# Reshaping a nanobody against a ubiquitin-like domain

The target was a ubiquitin-like domain-containing protein from *Blepharisma stoltei*, and the binder was a 125-residue nanobody. All structures here were modeled, and every effect on binding is a prediction drawn from them.

Target sequence: MRITIEPERTLGIEAISVDPNYDDTIENVMCLISLKITTVSSSELELIYNGRLLPLSTTLDKQNIREGHTLQLKRRRTSCCTLL

Starting nanobody: QVQLVESGGGSVQAGGSLRLSCAASGYTFARYNMGWFRQAPGKEREGVAALITRTGREYYADSVKGRFTVSLDNAKNTVYLQMNSLKPEDTALYYCAAIVFSPDGGSGPFLPHYWGQGTQVTVSA

Modelled complex:
């Protein structure tokens, strides 16, 4: 199936398309994104669908992600700030 | 600690074939996805192929589809890139990379991409 990856504007990256399978995990989708976006490490990124963070272990099918849907790619907002 | 070692690069004439190897140590293939990337002089690094080790799914850049094949040997903990029908524009430094995520689906800490040192492929007209 084809899905669109829409990066947040601060990433400075244009939208891309990837062609995963329904049973691919979000981790697998992040790997596909890494083939097309090499300027930012996938470890610094996360995927959002319908305003919620997608866990890496779930599948596209379990999240009701289908052909033509759009996922948002955002810079991870993580624990580096919690150590203060 | 993860280490990746590429080998198999060299010089060939256009239309030739090479097989690159990427040997991994420090963890098992069950916990990662593998990618092949390349960088030609003066150009940005680009993705070439990915292997999703859990499912055996293979993904390729449009520029190499039908010519390159990625594969895995679990017994040797080694990923291969078979490159056929090579063209001068395939000349580049080739890297393998690993993306290691937690086996329980992202509950663990982030793991960065691990990169090898690269192996040179030169294709002459």
């Amino acid at each position: 199936m084809r899905i669109t990856i829409e990066p947040e504007r601060t990433l400075g990256i244009e939208a891309i398309s990837v062609d995963p399978n329904y049973d691919d995990t979000i981790e697998n989708v992040m790997c596909l994104i890494s083939l097309k976006i090499t300027t930012v490490s996938s470890s610094e990124l996360e995927l959002i669908y319908n305003g919620r963070l997608l866990p890496l272990s779930t599948t596209l099918d379990k999240q009701n992600i289908r052909e033509g849907h759009t996922l948002q790619l955002k810079r991870r907002r993580t624990s580096c700030c919690t150590l203060l | 600690q993860v280490q990746l070692v590429e080998s198999g690069g060299g010089s060939v004439q256009a239309g030739g074939s090479l097989r690159l190897s990427c040997a991994a140590s420090g963890y098992t293939f069950a916990r990662y996805n593998m990618g092949w990337f390349r960088q030609a002089p003066g150009k940005e690094r680009e993705g070439v192929a990915a292997l999703i080790t859990r499912t055996g799914r293979e993904y390729y850049a449009d520029s190499v589809k039908g010519r390159f094949t990625v594969s895995l040997d679990n017994a040797k903990n080694t990923v291969y890139l078979q490159m056929n029908s090579l063209k001068p524009e395939d000349t580049a430094l080739y890297y393998c990379a690993a993306i290691v995520f937690s086996p329980d689906g992202g509950s663990g800490p982030f793991l960065p991409h691990y990169w090898g040192q690269g192996t040179q492929v030169t294709v002459s007209a």

Numbering runs sequentially along each chain, without an antibody scheme.

The starting design sat across a target helix. The nanobody's Asn33, Ile52 and Ile99 gathered around the target's Cys31, while its Phe37 and Ala50 covered Leu35. In CDR2, Arg57 paired with the target's Asp23 and Asp24. In CDR3, Phe101 rested on the target's Glu27, Met30 and Leu56, and Phe110 and His113 reached toward Ser43 and Ser41.

Each step applied nanobody replacements to the baseline, the best design up to that point.

## Step 1: Arg57→Lys/Leu111→Phe

This pair scored level with the baseline. Lys57 only grazed the target, giving up arginine's salt bridges to Asp23 and Asp24, while Phe111 gained contact with the target's Ser34. Loss and gain may have canceled.

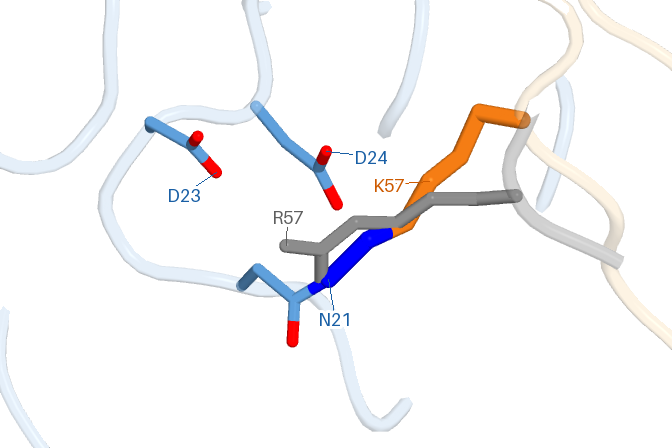
Arg57→Lys beside target Asn21, Asp23 and Asp24, with the old side chain gray, the new one orange and the target's residues blue. These views use one predicted model apiece and draw its polar contacts as dashes; a bond that most other predictions lack is treated as absent in the text.

## Step 2: Tyr59→Met/Gly105→Leu/Phe110→Asn

The model found this variant about as likely to bind as the baseline. Met59 still lay against the target's Leu32 but lacked tyrosine's hydrogen bond to Asp24. Neither Leu105 nor Asn110 held a steady contact, and the pose shifted. The contacts do not explain why these losses cost so little.

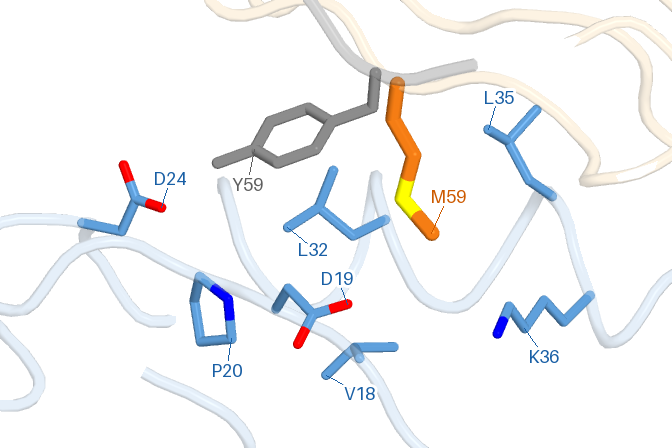
Tyr59→Met with target Asp24, Leu32 and Leu35.

## Step 3: Asn33→Met/Ala50→Leu/Tyr59→Val

These replacements were inferior by the score, and no reliable pose emerged. The original residues had touched the target's Cys31, Leu35 and Leu32, respectively. Enlarging two of them while shortening the third may have spoiled the fit against the helix.

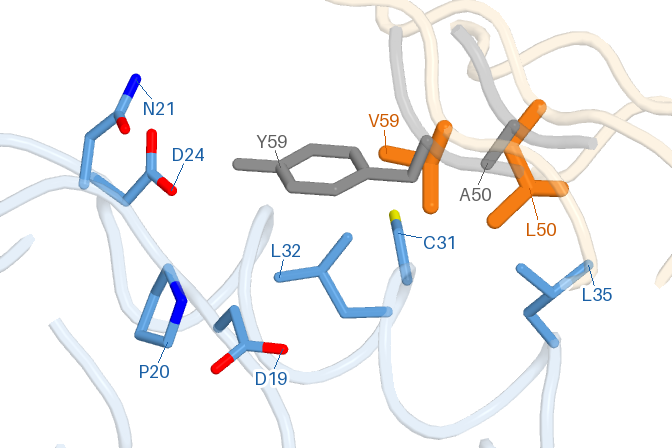
Tyr59→Val and Ala50→Leu near target Asp24, Cys31, Leu32 and Leu35.

## Step 4: Tyr59→Trp/Gly106→Tyr

Predicted binding was essentially unchanged. Trp59 kept contact with the target's Leu32 but not the hydrogen bond to Asp24, and Tyr106 found target Leu53, Leu54 and Pro55. In the shifted pose, the nanobody's Asp104 gained a salt bridge to target Arg76 while its Arg57 lost one to Asp23, an apparently even trade.

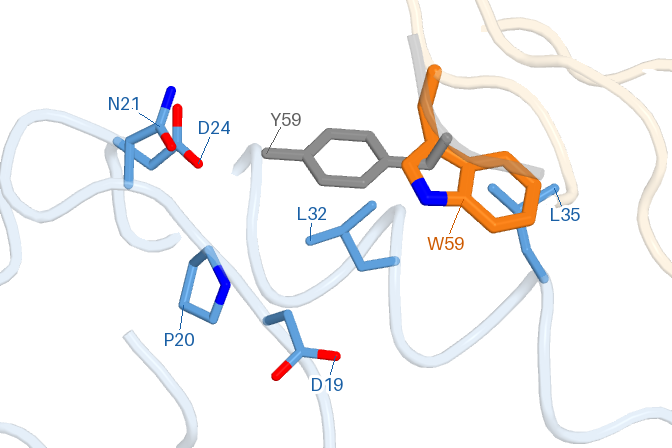
Tyr59→Trp alongside target Asp24, Leu32 and Leu35.

## Step 5: Ile52→Arg/Phe110→Thr/Leu111→Val

By the model, this design was less likely to bind, and its placement was uncertain. Ile52 had fitted against the target's Asn28 and Cys31, where a long, charged arginine may be awkward. Phe110 had already been replaced without penalty in step 2, making its loss a weaker suspect.

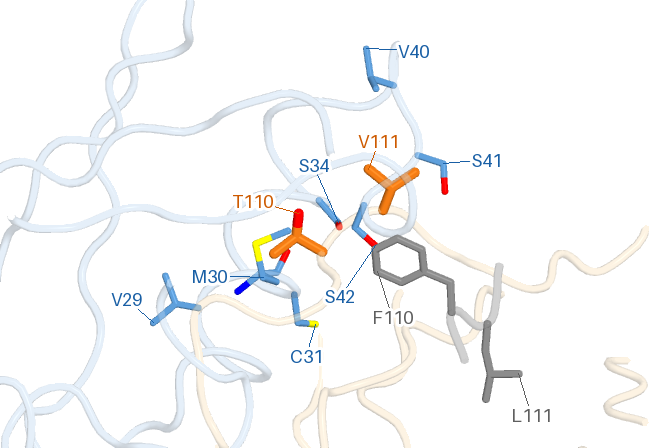
Phe110→Thr and Leu111→Val, laid onto the earlier pose, near target Ser34, Ser41 and Ser42.

## Step 6: Phe101→Ile/Phe110→Asp/His113→Met

The score hardly moved. Ile101 covered the same target residues as phenylalanine, Glu27, Met30 and Leu56, suggesting that this patch did not require an aromatic ring. The pose shifted, and neither Asp110 nor Met113 kept a steady contact.

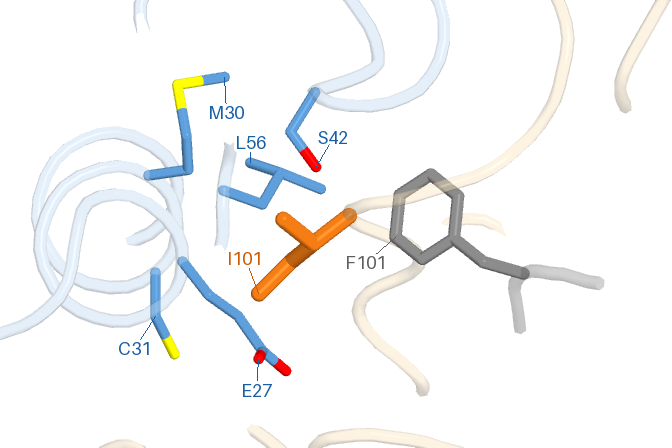
Phe101→Ile with target Glu27, Met30 and Leu56, the old binder laid onto the new pose.

## Step 7: Thr55→Asp/Pro112→Glu

The pair was superior by the score and became the baseline. Neither original residue had held a steady contact. Now Asp55 in CDR2 hydrogen-bonded to the target's Asn28, and Glu112 in CDR3 to its Ser42, both natural donors for a carboxylate. The pose also shifted, letting the nanobody's Pro109 form a backbone bond with target Leu45. Either replacement, or both, could have driven the gain.

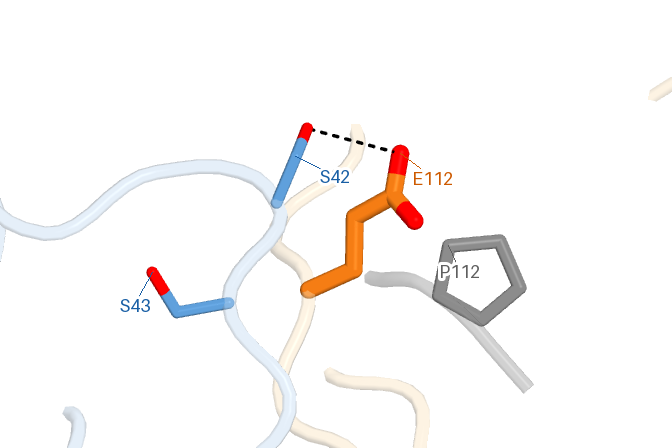
Pro112→Glu next to target Ser42 and Ser43.

## Step 8: Arg57→Lys/Phe101→Leu/Leu111→Arg

This variant was more likely to bind, by the model, and all three replacements were carried forward. Unlike in step 1, Lys57 kept the salt bridges to target Asp23 and Asp24. Leu101 stayed on the target's Glu27 and Met30 and added a backbone hydrogen bond to Arg76.

Arg111 merely brushed target Ser43, giving up leucine's packing and backbone bond. In the rearranged pose, the nanobody's Val100 paired with the Ser43 backbone instead. No single change clearly accounted for the improvement.

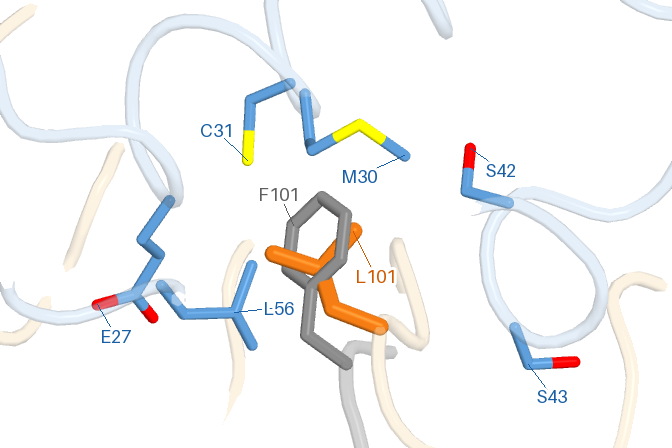
Phe101→Leu among target Glu27, Met30, Cys31 and Leu56.

## Step 9: Arg54→Ile/Ile99→Val/Ser102→Pro

The result was far inferior by the score, with no dependable pose. Isoleucine could not reproduce Arg54's salt bridge to target Glu27, and valine shortened a side chain that had rested on target Cys31 and Ser34. Proline may also have constrained CDR3 unfavorably.

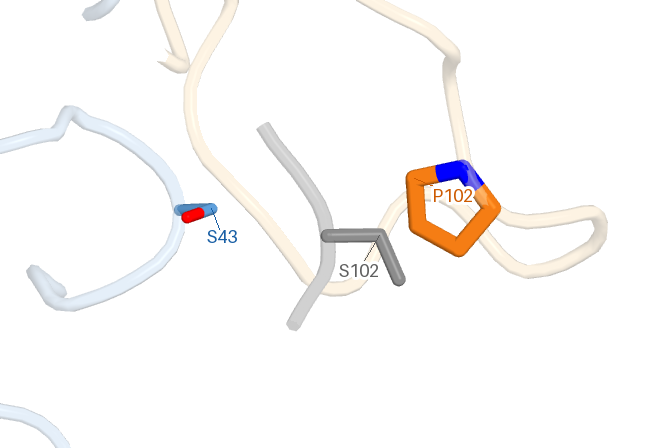
Ser102→Pro, laid onto the earlier pose, near target Ser43.

## Step 10: Ala50→Pro/Leu101→Asn

The model rated this design much less likely to bind and could not place it convincingly. Ala50 had touched the target's Leu35 from within a nanobody strand, which proline could distort. Asn101 put a polar amide where leucine had covered target Met30. Either could have been costly.

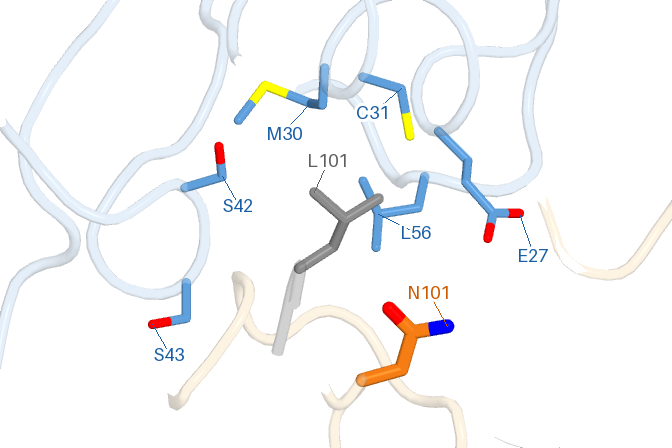
Leu101→Asn, laid onto the earlier pose, with target Glu27, Met30 and Leu56.

## Step 11: Ser102→Gly/His113→Asn

These two left the score about where it was. Ser102 had only skimmed target Ser43, and glycine skimmed Leu56 instead. Asn113 lost histidine's faint contact with target Ser41 and Ser42. Apparently there was little to lose.

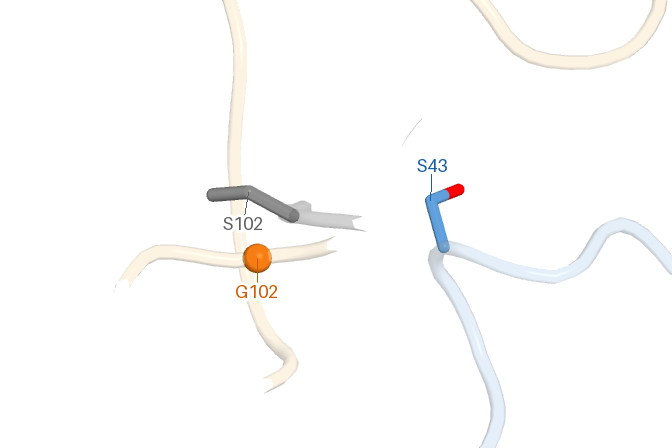
Ser102→Gly beside target Ser43.

## Step 12: Tyr59→Asn/Leu101→Gln

By the score, this pair was inferior. Asn59 still reached the target's Asn28 and Leu32, but no longer Asp24. Gln101 left target Met30 and barely reached Glu27. As the pose moved, the nanobody's Asp55 and Val100 lost hydrogen bonds too. Together with step 10, this suggested that position 101 prefers a nonpolar side chain.

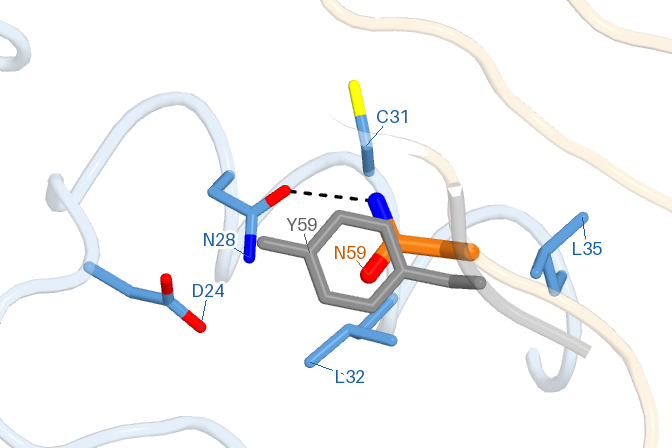
Tyr59→Asn with target Asp24, Asn28 and Leu32.

## Step 13: Asn33→Phe/Arg54→Tyr/Val100→Leu

Binding became less likely, by the model. In the baseline, both Asn33 and Arg54 engaged the target's Glu27, through a hydrogen bond and a salt bridge. Phe33 instead lay on target Cys31 and Leu35, and Tyr54 bonded to Asn28, which lost its bonds to the nanobody's Asp55 and Tyr59. Leu100 let go of target Ser43. The added packing apparently could not repay these polar losses.

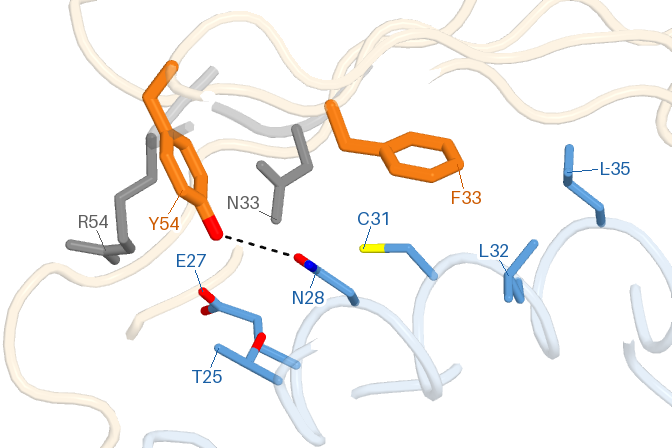
Asn33→Phe and Arg54→Tyr around target Glu27, Asn28, Cys31 and Leu35.

## Step 14: Ile52→Gln/Tyr59→Val/Val100→Ala

This combination proved far inferior by the score and yielded no trustworthy pose. Valine could supply neither of Tyr59's hydrogen bonds to target Asp24 and Asn28. Glutamine brought a polar group to the contact with target Cys31, and alanine offered less bulk against Ser43. The damage could not be assigned to one replacement.

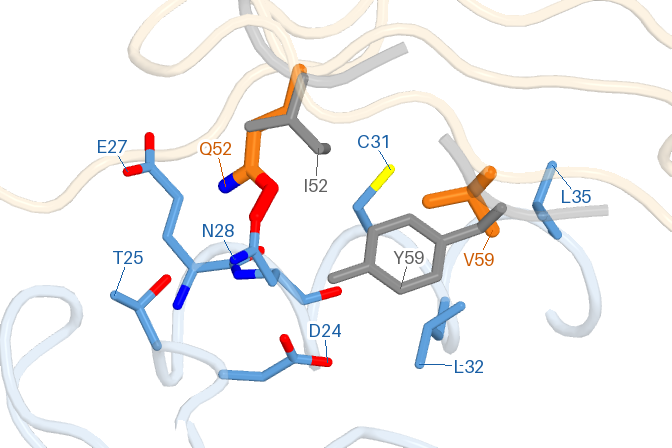
Tyr59→Val and Ile52→Gln near target Asp24, Asn28, Cys31 and Leu32.

## Step 15: Asp55→Glu/Ile99→Ser/Ser102→Gly

The model judged this variant less likely to bind. Glu55 preserved the hydrogen bond to target Asn28, and Gly102 had been tolerated in step 11. That left Ser99 as the main suspect: it lost isoleucine's contacts with target Cys31 and Ser34, and in the shifted pose the nanobody's Asn33 also came off Cys31.

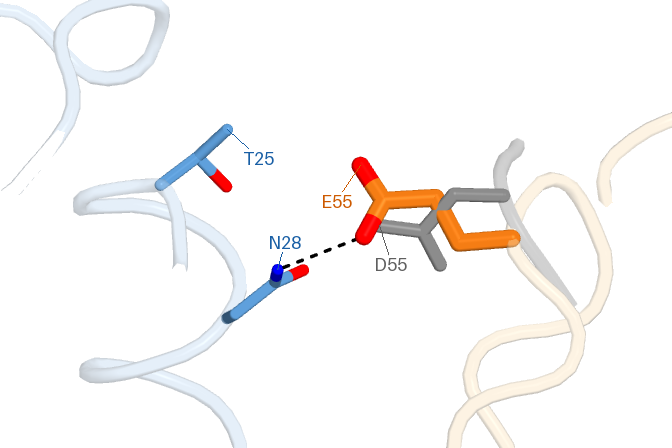
Asp55→Glu by target Thr25 and Asn28.

## Step 16: Ile52→Val/Asp104→Thr

Superior by the score, this design took over as the baseline. Isoleucine had touched only the target's Cys31, whereas the smaller valine also reached Glu27 and Asn28, perhaps by nestling closer to the helix. The nanobody's Val100 gained a backbone bond to target Ser42. Position 104 made no steady contact before or after, though removing its charge may have mattered.

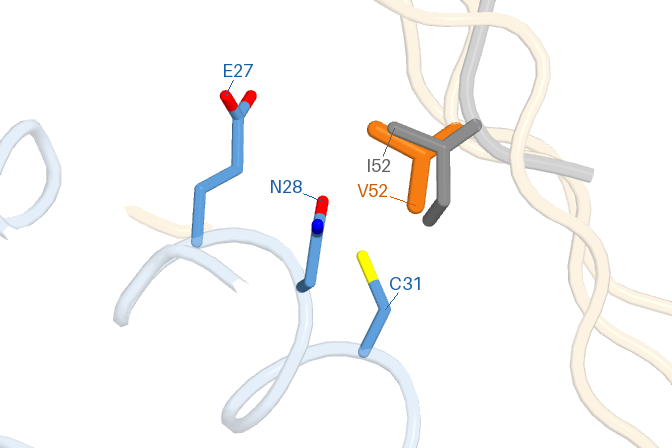
Ile52→Val against target Glu27, Asn28 and Cys31.

## Step 17: Ser107→Gly/Pro109→Ile/His113→Leu

The new variant was far more likely to bind, by the model, and was adopted. None of these CDR3 positions had held a steady contact in the baseline. Ile109 now packed against the target's nonpolar Met30 and Leu56 and paired with the backbone of Leu45. Leu113 settled on target Thr38 and Ser41, with a backbone bond to the latter. Gly107 only grazed the surface, but its flexibility may have helped the loop rearrange.

The nanobody's Val100 and Arg45 lost backbone bonds in the new pose, while its Phe37 gained packing on target Ser34 and Leu35. The credit belonged to the three replacements as a group.

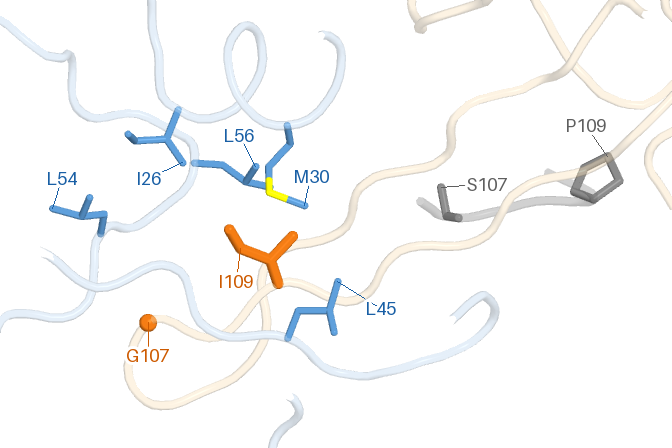
Pro109→Ile and Ser107→Gly with target Met30, Leu45, Leu54 and Leu56, the old binder laid onto the new pose.

## The resulting design

The best design came from step 17 and combined the replacements from steps 7, 8, 16 and 17. It was far superior to the start by the score, with a confidently modeled interface.

Final nanobody: QVQLVESGGGSVQAGGSLRLSCAASGYTFARYNMGWFRQAPGKEREGVAALVTRDGKEYYADSVKGRFTVSLDNAKNTVYLQMNSLKPEDTALYYCAAIVLSPTGGGGIFRELYWGQGTQVTVSA

Two earlier replacements had new roles in this complex. Arg111 hydrogen-bonded to the target's Ser34 and to the backbones of Ile37, Thr39, Ser42 and Ser43, while Thr104 bonded to target Glu44 and Arg76. One possible repulsion remained, between the nanobody's Asp62 and the target's Asp19.

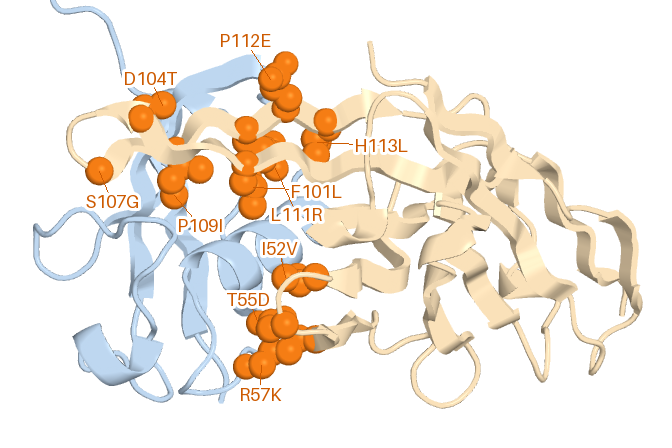
The final complex, with the target pale blue, the binder pale orange and side chains that differ from the start as orange spheres.

## What this target wants

The predictions favor close nonpolar contact along the target's helix: nanobody Phe37 and a small Ala50 on Leu35, a compact Val52 on Cys31, and Ile99 by Ser34. The target's Met30 and Leu56 form a second patch, suited to hydrophobic side chains such as Leu101 and Ile109.

Around these, the model favors matched polar partners: Lys57 or Arg57 for target Asp23 and Asp24, Arg54 and Asn33 for Glu27, and Asp55 and Tyr59 for Asn28. It also favors a CDR3 that follows the target from Thr38 to Leu45, with backbone bonds from Ile109, Arg111 and Leu113.

The predictions argue against polar residues at nanobody positions 52, 99 and 101, leucine or proline at 50, short side chains at 59, and removing the partners of target Glu27. Because the replacements were made in groups, these preferences remain inferences.